# Shaping an antibody against granulovirus ORF_18

The starting design was an antibody Fv that sat across a patch of short helices and loops on ORF_18 from Adoxophyes orana granulovirus. Every structure and binding outcome here came from computation, not from experiment.

Target sequence: MSCVFAKIFDNTPVSFVFADMELWVGAEETLKILRLPSQALNYIPISEKTSLKQLEQCGENNKLFITTLGVGYLVNLFEQVPERVLTFANLFLTDVVMEIKTDRLLCNIIQTENNVLNLLNTNTIEVV

Starting design: VH: EVQLVQSGAEVKKPGASVKVSCEASGYTSLDYFVNWVRQATGQGPEWMGWMDLKSGYTGYAQKFQGRVTLTGDTSISTAYMELSSLRSEDTAVYYCARYINVDRGDDGDGYFLWGRGTLVTVSS VL: DIVMTQSPSILSASVGDRVTITCRASQTIYSYLAWYQQKPAEAPKLLIYKASTLHSGVPSRFSGSGSGTEFTLTISSLQPDDFGIYYCQQDLRLRLNFGQGTKVEIK

Predicted structure:
């Protein structure tokens, strides 16, 4: 069962959940990093926001999470986007997404390899 | 009933500073998002900046960057706007506006509740 | 910066007239628009929020419509108490950008 994991951005721990083929990012940490008021979340569509409880990954807490698309809505609130905001959204989050996708691909390759090895062993095939 | 009570009118000389207060009366369930707007006679309203009373974060209009300071005290539900290096063109009524969320939870339906305004007159 | 442009700047009308004020945003603000009425020496009074939702206590002769970049405020039958200045205002970028105002005056 997938649980909350964290990555550090500029000394701030950022919580993540990967669920339903989507990367969910802690809303409070995102607001802190972007230096936005809680009102900013009102501009994110409801489909891009949820609680940890609703994600059914861990615990019973109501910590709010947003998708990476949801972060995009927050970036769009800036008239002139600060470099810190671009670094978070375009580099940091992209790196996290790429790490997860790479890890999942690697896991699928390893699983397929193990399945082939199990078939070879079960069928008593002699390797020459 | 919630009302925003602003401090009284002020007369200042050029170069001085003014600090206007805005206190929420009635209860403390208002959103932490506060905006400040001014309006000179015969002109439309002009946005000065926002502050999130919970985080202390602010956003300032470029015109006022460096002269305006927004602060607050959540224990007394009060926001403050300080404008420094006053000029005669700063003569205006200064309003605070606090957001009210009508549909708590899912949607961002809401509107701003306005204070009655504080007249600041800058004259030599 | 989002520029809000109202038309007309001045509107002369008689009691009982249907009055329409338009507000145009320089870029889409979806439905994040409010309408205010302001009388001399008073704070702006909220009429409409979220483009079309009538604020509590506001007479039903007021209505709002539109989305995106073009919005209208309509007063179906103008009353003596409706004379004053009307402003549109948006808050999409966490700031309150106002139109320049429309003065509705008695003909």
């Amino acid at each position: 069962m997938s649980c909350v994991f964290a990555k550090i951005f500029d000394n701030t721990p950022v919580s993540f959940v990967f669920a339903d083929m989507e990367l969910w990012v802690g809303a409070e940490e995102t607001l802190k990093i972007l230096r936005l008021p809680s009102q900013a979340l009102n501009y994110i569509p409801i489909s891009e926001k949820t609680s940890l409880k609703q994600l059914e990954q861990c615990g019973e807490n109501n910590k709010l999470f947003i998708t990476t698309l949801g972060v995009g809505y927050l970036v769009n609130l800036f008239e002139q986007v600060p470099e810190r905001v671009l670094t978070f959204a375009n580099l940091f989050l992209t790196d996290v997404v790429m790490e997860i996708k790479t890890d999942r691909l690697l896991c699928n390759i390893i699983q397929t390899e193990n399945n082939v090895l199990n078939l070879l062993n079960t069928n008593t095939i002699e390797v020459v | 009933e919630v009302q925003l009570v602003q401090s009284g009118a002020e007369v200042k000389k050029p170069g001085a500073s003014v600090k206007v207060s805005c206190e929420a009366s009635g209860y403390t369930s208002l959103d932490y998002f506060v905006n400040w707007v001014r309006q000179a006679t015969g002109q439309g309203p002009e946005w000065m900046g926002w502050m999130d009373l919970k985080s202390g974060y602010t956003g300032y209009a470029q015109k006022f960057q460096g002269r305006v300071t927004l602060t607050g005290d959540t224990s007394i539900s009060t926001a403050y706007m300080e404008l420094s290096s006053l000029r005669s063109e700063d003569t205006a009524v200064y309003y605070c506006a606090r957001y009210i969320n009508v549909d708590r939870g899912d949607d961002g339906d809401g509107y701003f509740l306005w204070g009655r305004g504080t007249l600041v007159t800058v004259s030599s | 910066d989002i520029v809000m442009t109202q038309s007309p700047s001045i509107l002369s009308a008689s009691v009982g007239d249907r009055v329409t004020i338009t507000c145009r945003a320089s870029q889409t603000i979806y439905s994040y628009l409010a309408w205010y009425q302001q009388k001399p020496a008073e704070a702006p009074k909220l009429l409409i929020y979220k483009a079309s939702t009538l604020h509590s206590g506001v007479p039903s002769r007021f209505s709002g419509s539109g989305s995106g970049t073009e919005f209208t405020l309509t007063i179906s039958s103008l009353q003596p108490d409706d004379f004053g200045i009307y402003y549109c205002q948006q808050d999409l970028r966490l700031r309150l950008n106002f139109g320049q105002g429309t003065k509705v005056e008695i003909k």

Antibody residues carry H: for the heavy chain or L: for the light chain, and unprefixed residues belong to the target. Numbering is sequential along each chain.

H:Phe33, H:Trp50 and H:Asp52 gathered around the target's Pro37, while H:Asp31, H:Phe33 and H:Tyr99 lay against Gln39. Nearby, H:Tyr57 rested on Lys32 and Arg35. The light chain covered Tyr43 and the stretch from Asn76 to Glu79, with L:Leu94 tucked among Pro37, Ala40, Tyr43 and Leu77.

A script chose the mutations and applied them to the running best, initially this design. They came in pairs, so an outcome could seldom be traced to one residue.

## Around Pro37 and Tyr43

The first mutant, H:F33E with H:Y99N, was expected to reduce affinity sharply. H:Phe33 had covered Pro37 and Gln39, and H:Tyr99 had also leaned on Gln39. The mutant could not be placed reliably on the target, but trading aromatic rings for smaller, polar side chains probably removed useful packing surface.

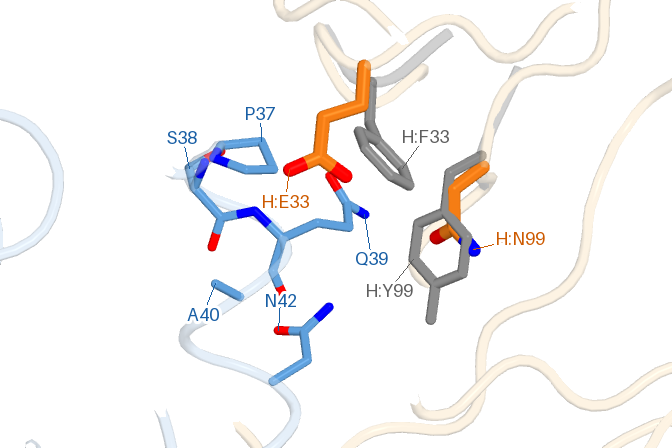
H:F33E and H:Y99N laid onto the earlier pose near Pro37, Gln39 and Asn42, with old side chains gray, new ones orange and target residues blue. The close-ups each come from a single predicted structure, whose polar contacts are dashed; the description keeps to bonds found in a majority of the models.

Pairing H:Y57A with L:R95K was predicted to reduce affinity. The tyrosine had lain along Lys32 and Arg35, and the arginine had formed a salt bridge with Glu79. No dependable new arrangement emerged. Lysine kept the positive charge, whereas alanine gave up most of a side chain, making lost packing a plausible but unproven cause.

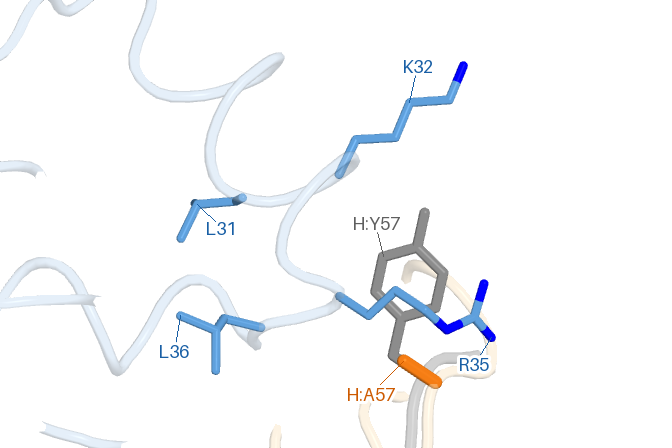
H:Y57A laid onto the earlier pose beside Lys32, Arg35 and Leu36.

L:Y32R and L:L94I together were also expected to reduce affinity. L:Tyr32 had hydrogen-bonded to the Asn42 backbone, and L:Leu94 had occupied the hydrophobic patch between Pro37 and Leu77. Isoleucine branches closer to the backbone than leucine and may have fitted less well, though the uncertain structure left the arginine equally suspect.

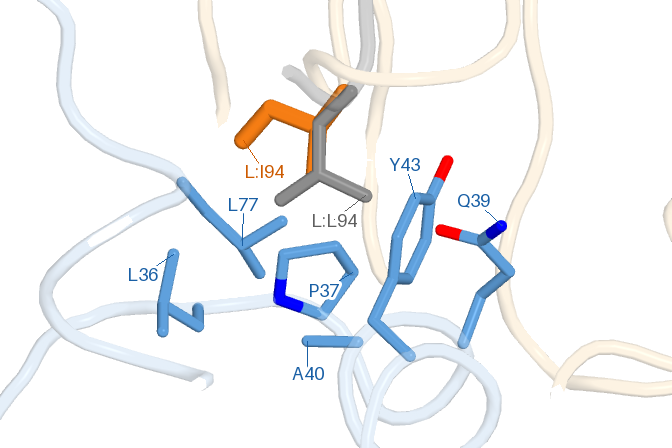
L:L94I among Pro37, Ala40, Tyr43 and Leu77.

For L:L92E with L:R95S, the expected result was a large reduction in affinity. L:Leu92 had touched Tyr43, and L:Arg95 had paired with Glu79. The new contacts could not be determined. Serine cannot form a salt bridge, but placing a charged glutamate against an aromatic surface may have carried its own cost.

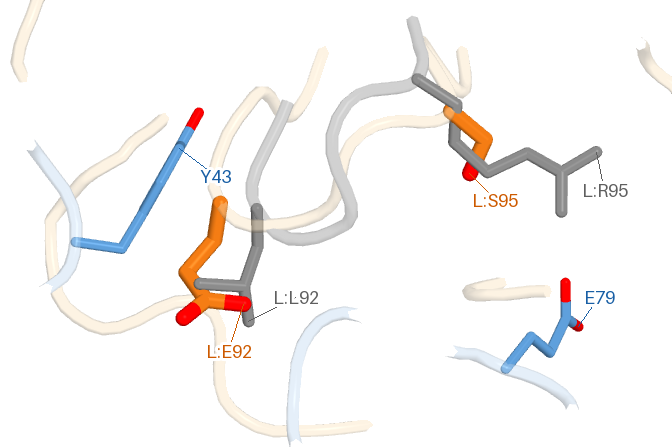
L:L92E and L:R95S superimposed on the earlier pose with Tyr43 and Glu79.

The mutant carrying H:F33Y and L:Y32D was predicted to reduce affinity greatly. It added a hydroxyl to the ring over Pro37 and Gln39, and replaced the tyrosine that reached the Asn42 backbone with a short acid. Either polar group might have been costly to bury, but there was no trustworthy pose to check.

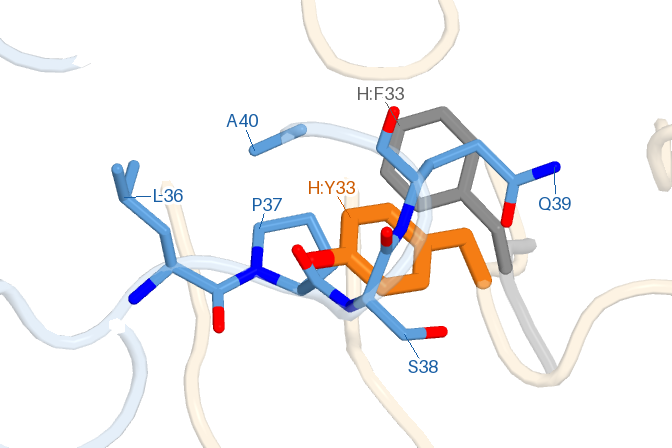
H:F33Y laid onto the earlier pose near Pro37, Ser38 and Gln39.

Combining H:G108S with L:D91M was expected to reduce affinity steeply. H:Gly108 had only grazed Asn42, and L:Asp91 had bonded to Tyr43 through its own backbone, which methionine could also do in principle. These contacts did not explain the loss, and the mutant's placement was uncertain.

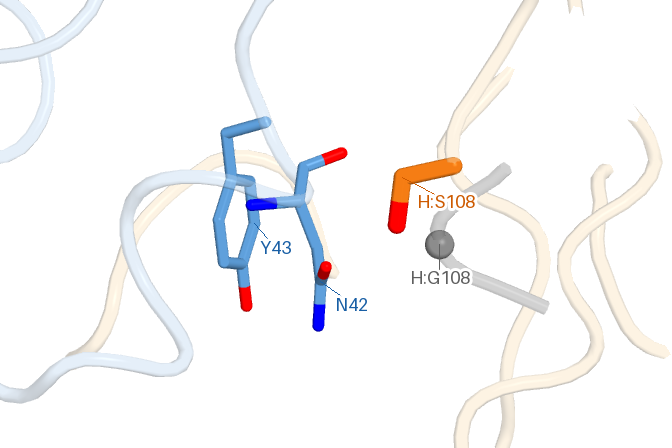
H:G108S beside Asn42 and Tyr43.

A large reduction in affinity was likewise predicted for H:W50Y with H:D52S. H:Trp50 had spanned Leu36 and Pro37, with H:Asp52 also against the proline. Shrinking both side chains may have loosened the fit around that loop, although no clear new pose confirmed it. The starting design remained the running best.

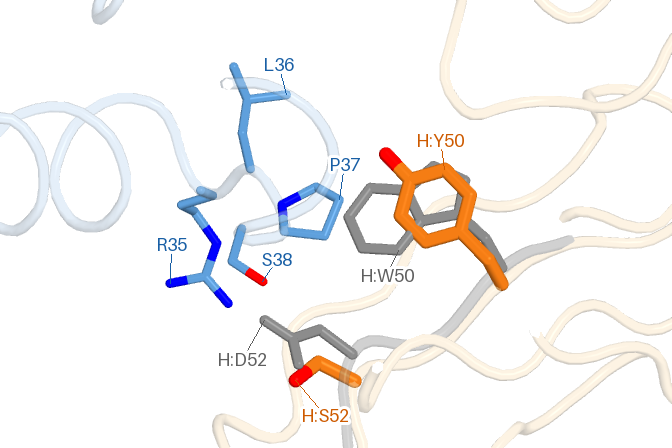
H:W50Y and H:D52S overlaid on the earlier pose near Leu36, Pro37 and Ser38.

## CDR-H3 and the surrounding aromatic residues

H:D106Y with L:L92G was expected to enhance affinity, and this mutant became the running best. H:Asp106 had made no lasting contact, whereas the tyrosine lay against Leu41, Lys49 and Leu64 and hydrogen-bonded to Lys49 through its own backbone. L:Gly92 gave up leucine's packing and only brushed Tyr43 and Leu77. The gain could have come from the added surface, from extra room and flexibility in CDR-L3, or from both.

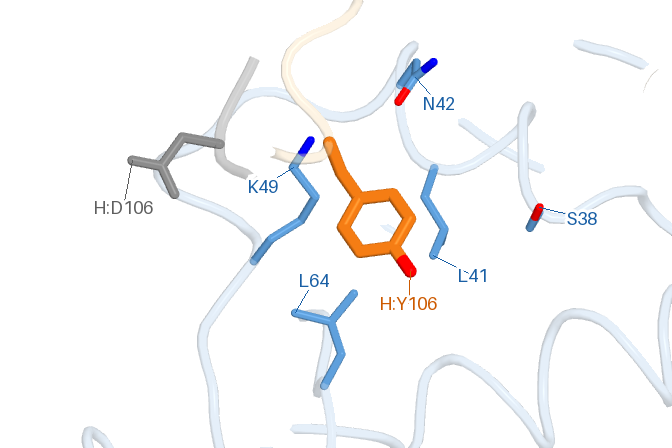
H:D106Y near Leu41, Lys49 and Leu64, with the old binder laid onto the new pose.

Next, H:Y106G with L:Y32L was predicted to reduce affinity severely. This removed the ring beside Leu41, Lys49 and Leu64, along with the light-chain tyrosine that bonded to the Asn42 backbone and now touched Tyr43. The mutant had no reliable pose. Every replacement of L:Tyr32 had accompanied a loss, which suggested that it mattered, though it was never changed alone.

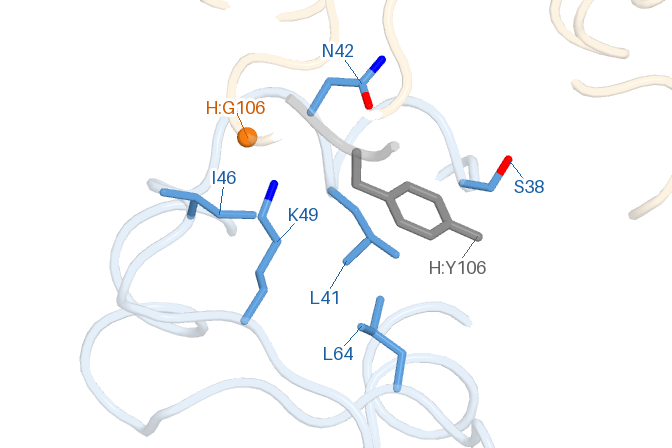
H:Y106G laid onto the earlier pose near Leu41, Lys49 and Leu64.

Introducing H:Y57D and L:Y30I was expected to reduce affinity by a wide margin. In the running best, H:Tyr57 lay on Arg35 and Leu36, while L:Tyr30 scarcely reached Tyr73. An acid near Arg35 might look attractive, but aspartate offers little nonpolar surface. With the new contacts unresolved, lost packing remained only an inference.

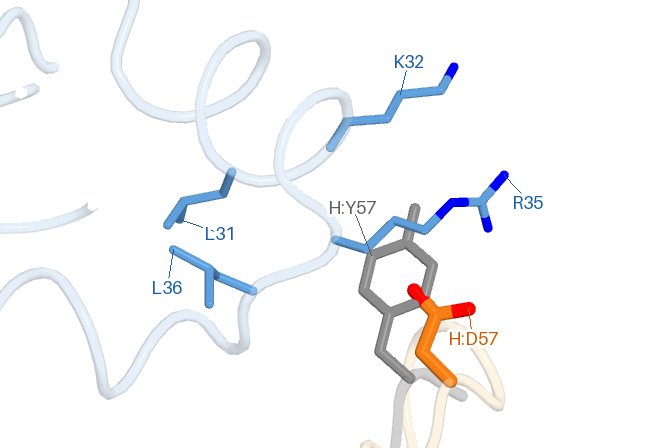
H:Y57D superimposed on the earlier pose beside Lys32, Arg35 and Leu36.

H:F33W and H:G110F were together expected to enhance affinity, and both were carried forward. Tryptophan kept the contacts with Pro37 and Gln39 using a broader ring, and H:Phe110 reached Asn42 and Tyr43, where glycine had made no stable contact. Elsewhere, H:Tyr106 picked up Gln39, and L:Arg93 regained a hydrogen bond to the Asn76 backbone. Fuller aromatic coverage of the central patch was a likely reason for the gain.

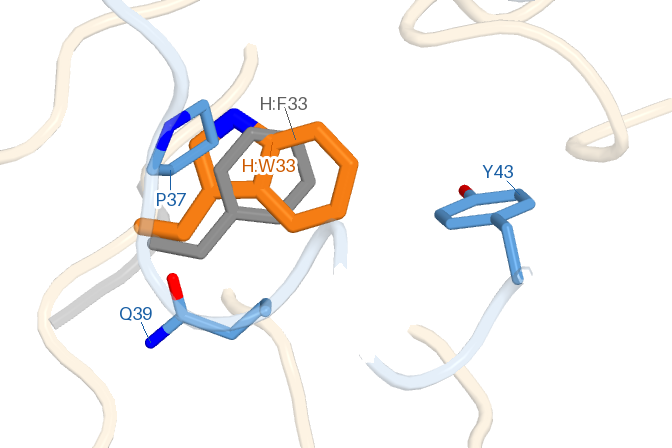
H:F33W with Pro37, Gln39 and Tyr43.

The combination of H:Y106R and L:R93K was predicted to enhance affinity and took over as the running best. H:Arg106 held none of the tyrosine's contacts with Ser38, Gln39, Leu41 and Lys49. However, L:Lys93 kept the bond to the Asn76 backbone and added packing against Leu77 and Glu79.

The surrounding contacts shifted too. The H:Trp33 backbone bonded to Gln39, H:Asp52 bonded to Ser38, and H:Tyr99 met Asn42. In exchange, H:Tyr57 left Leu36, H:Phe110 left Asn42, and L:Asp1 lost its backbone bond to Glu79. Better overall seating may have outweighed the missing ring.

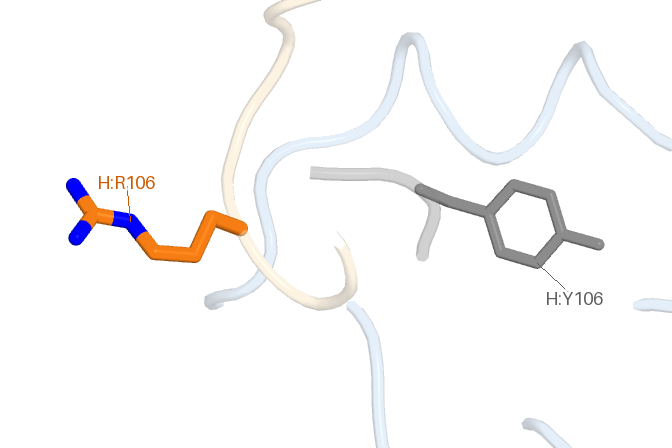
H:Y106R with the old binder laid onto the new pose and no target residue close enough to draw.

H:Y99K with H:D107G was expected to reduce affinity. Lysine still touched Gln39 and bonded to its backbone, but lost the tyrosine's packing and hydrogen bond with Asn42. Glycine gave up the aspartate's contacts with Pro45 and Ile46, including a bond to the Ile46 backbone. H:Trp33 also lost its bond to Gln39, and L:Lys93 left Leu77. A new bond from H:Asn101 to Asn42 apparently did not compensate.

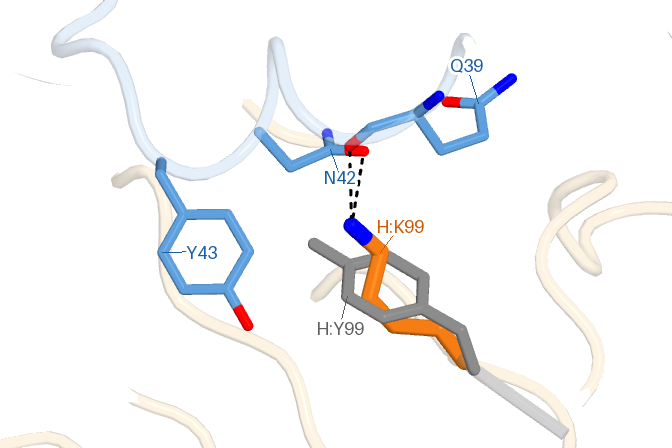
H:Y99K beside Gln39, Asn42 and Tyr43.

## CDR-H2 and the edge from Asn76 to Glu79

With H:W50F and L:Y30W, affinity was expected to stay about the same, so the running best was kept. Phenylalanine preserved the contact with Pro37. L:Trp30 still lay against Asn76, without the hydrogen bond that tyrosine had by then formed, and L:Leu94 gained contact with Phe78. Both sites seemed to tolerate these alternative rings.

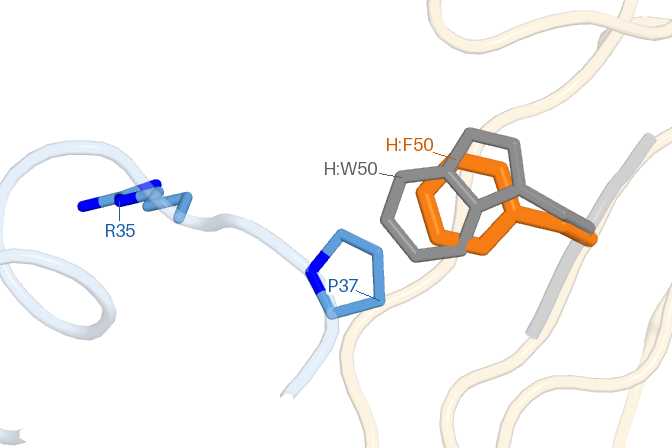
H:W50F near Arg35 and Pro37.

At the same positions, H:W50L and L:Y30N were predicted to reduce affinity sharply. Leucine lost hold of Pro37, and asparagine hardly reached Asn76. H:Tyr57 gained Leu36 and Pro37, and L:Asp1 recovered its backbone bond to Glu79, to little avail. Set beside the previous mutant, this suggested that at least one of these sites needed a ring's reach and flat face.

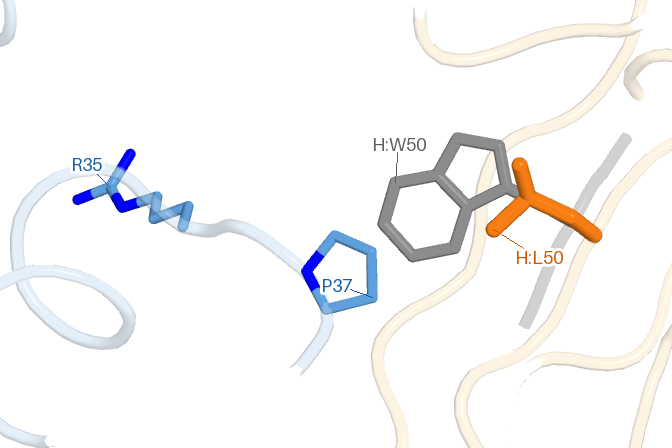
H:W50L near Arg35 and Pro37.

H:Y57L with L:N97G was expected to leave affinity essentially unchanged and was not adopted. Leucine kept the packing on Arg35 but not Lys32. Glycine dropped a marginal contact with Glu79, while the L:Asp1 backbone bonded to that residue again. Given the earlier alanine and aspartate mutants, nonpolar bulk at heavy-chain position 57 may have mattered more than aromaticity.

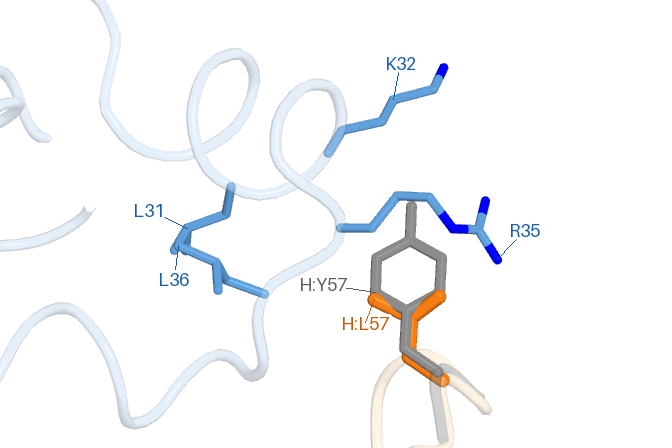
H:Y57L beside Lys32, Arg35 and Leu36.

H:Y99F paired with L:R95S was expected to enhance affinity and became the running best. Phenylalanine stayed against Gln39 and Asn42 without tyrosine's hydrogen bond, and serine let go of Glu79, ending the salt bridge. Glu79 gained packing from L:Gln27 and a bond from the L:Asp1 backbone, while losing L:Lys93 and a bond from the L:Ile2 backbone. These exchanges did not clearly explain the gain. Still, tolerance of L:R95S here pointed to L:L92E as the likelier problem in their earlier pairing, albeit in a different background.

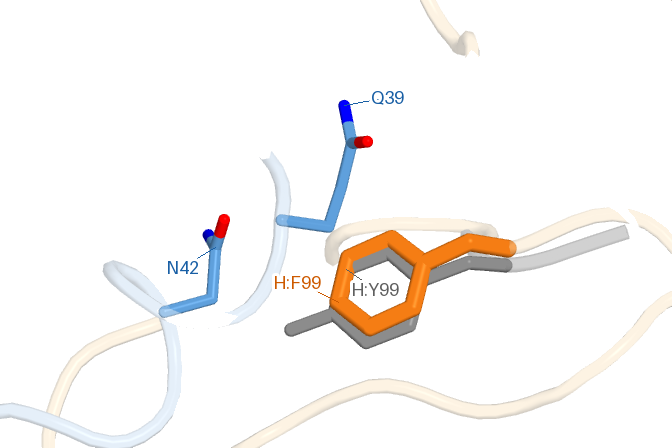
H:Y99F with Gln39 and Asn42.

## The whole interface

That last mutant was the best design overall and was expected to enhance affinity greatly over the start. It carried H:F33W, H:Y99F, H:D106R, H:G110F, L:L92G, L:R93K and L:R95S, and its interface was predicted with confidence.

Final design: VH: EVQLVQSGAEVKKPGASVKVSCEASGYTSLDYWVNWVRQATGQGPEWMGWMDLKSGYTGYAQKFQGRVTLTGDTSISTAYMELSSLRSEDTAVYYCARFINVDRGRDGDFYFLWGRGTLVTVSS VL: DIVMTQSPSILSASVGDRVTITCRASQTIYSYLAWYQQKPAEAPKLLIYKASTLHSGVPSRFSGSGSGTEFTLTISSLQPDDFGIYYCQQDGKLSLNFGQGTKVEIK

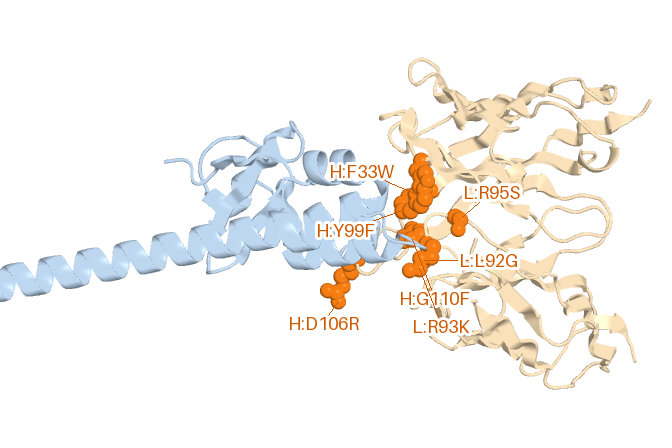
The final complex, with the target pale blue, the binder pale orange and side chains that differ from the start as orange spheres.

The predictions favored aromatic coverage of the target from Pro37 to Tyr43. H:Trp33 spanned Pro37, Gln39 and Tyr43, H:Phe99 covered Gln39 and Asn42, and H:Phe110 and L:Tyr32 met Tyr43. Tryptophan or phenylalanine suited heavy-chain position 50 against Pro37, alongside H:Asp52 bonding to Ser38, and tyrosine or leucine suited position 57 against Arg35.

On the light chain, the favored design had a ring at position 30 against Asn76, glycine at 92, a lysine at 93 bonding to the backbone of Asn76 and Phe78, and leucine at 94 among Leu36, Pro37 and Leu77. Neither the salt bridge to Glu79 nor a ring at heavy-chain position 106 was required.

The predictions disfavored mutants that put small or charged residues in place of the central rings, replaced L:Tyr32, or set an acid at light-chain position 92. Even tyrosine at heavy-chain position 33 or 50 appeared only in much poorer mutants. Because mutations came in pairs, each preference remained an inference, but together they pointed to broad, mostly nonpolar rings in the center and hydrogen bonds to the target's backbone around them.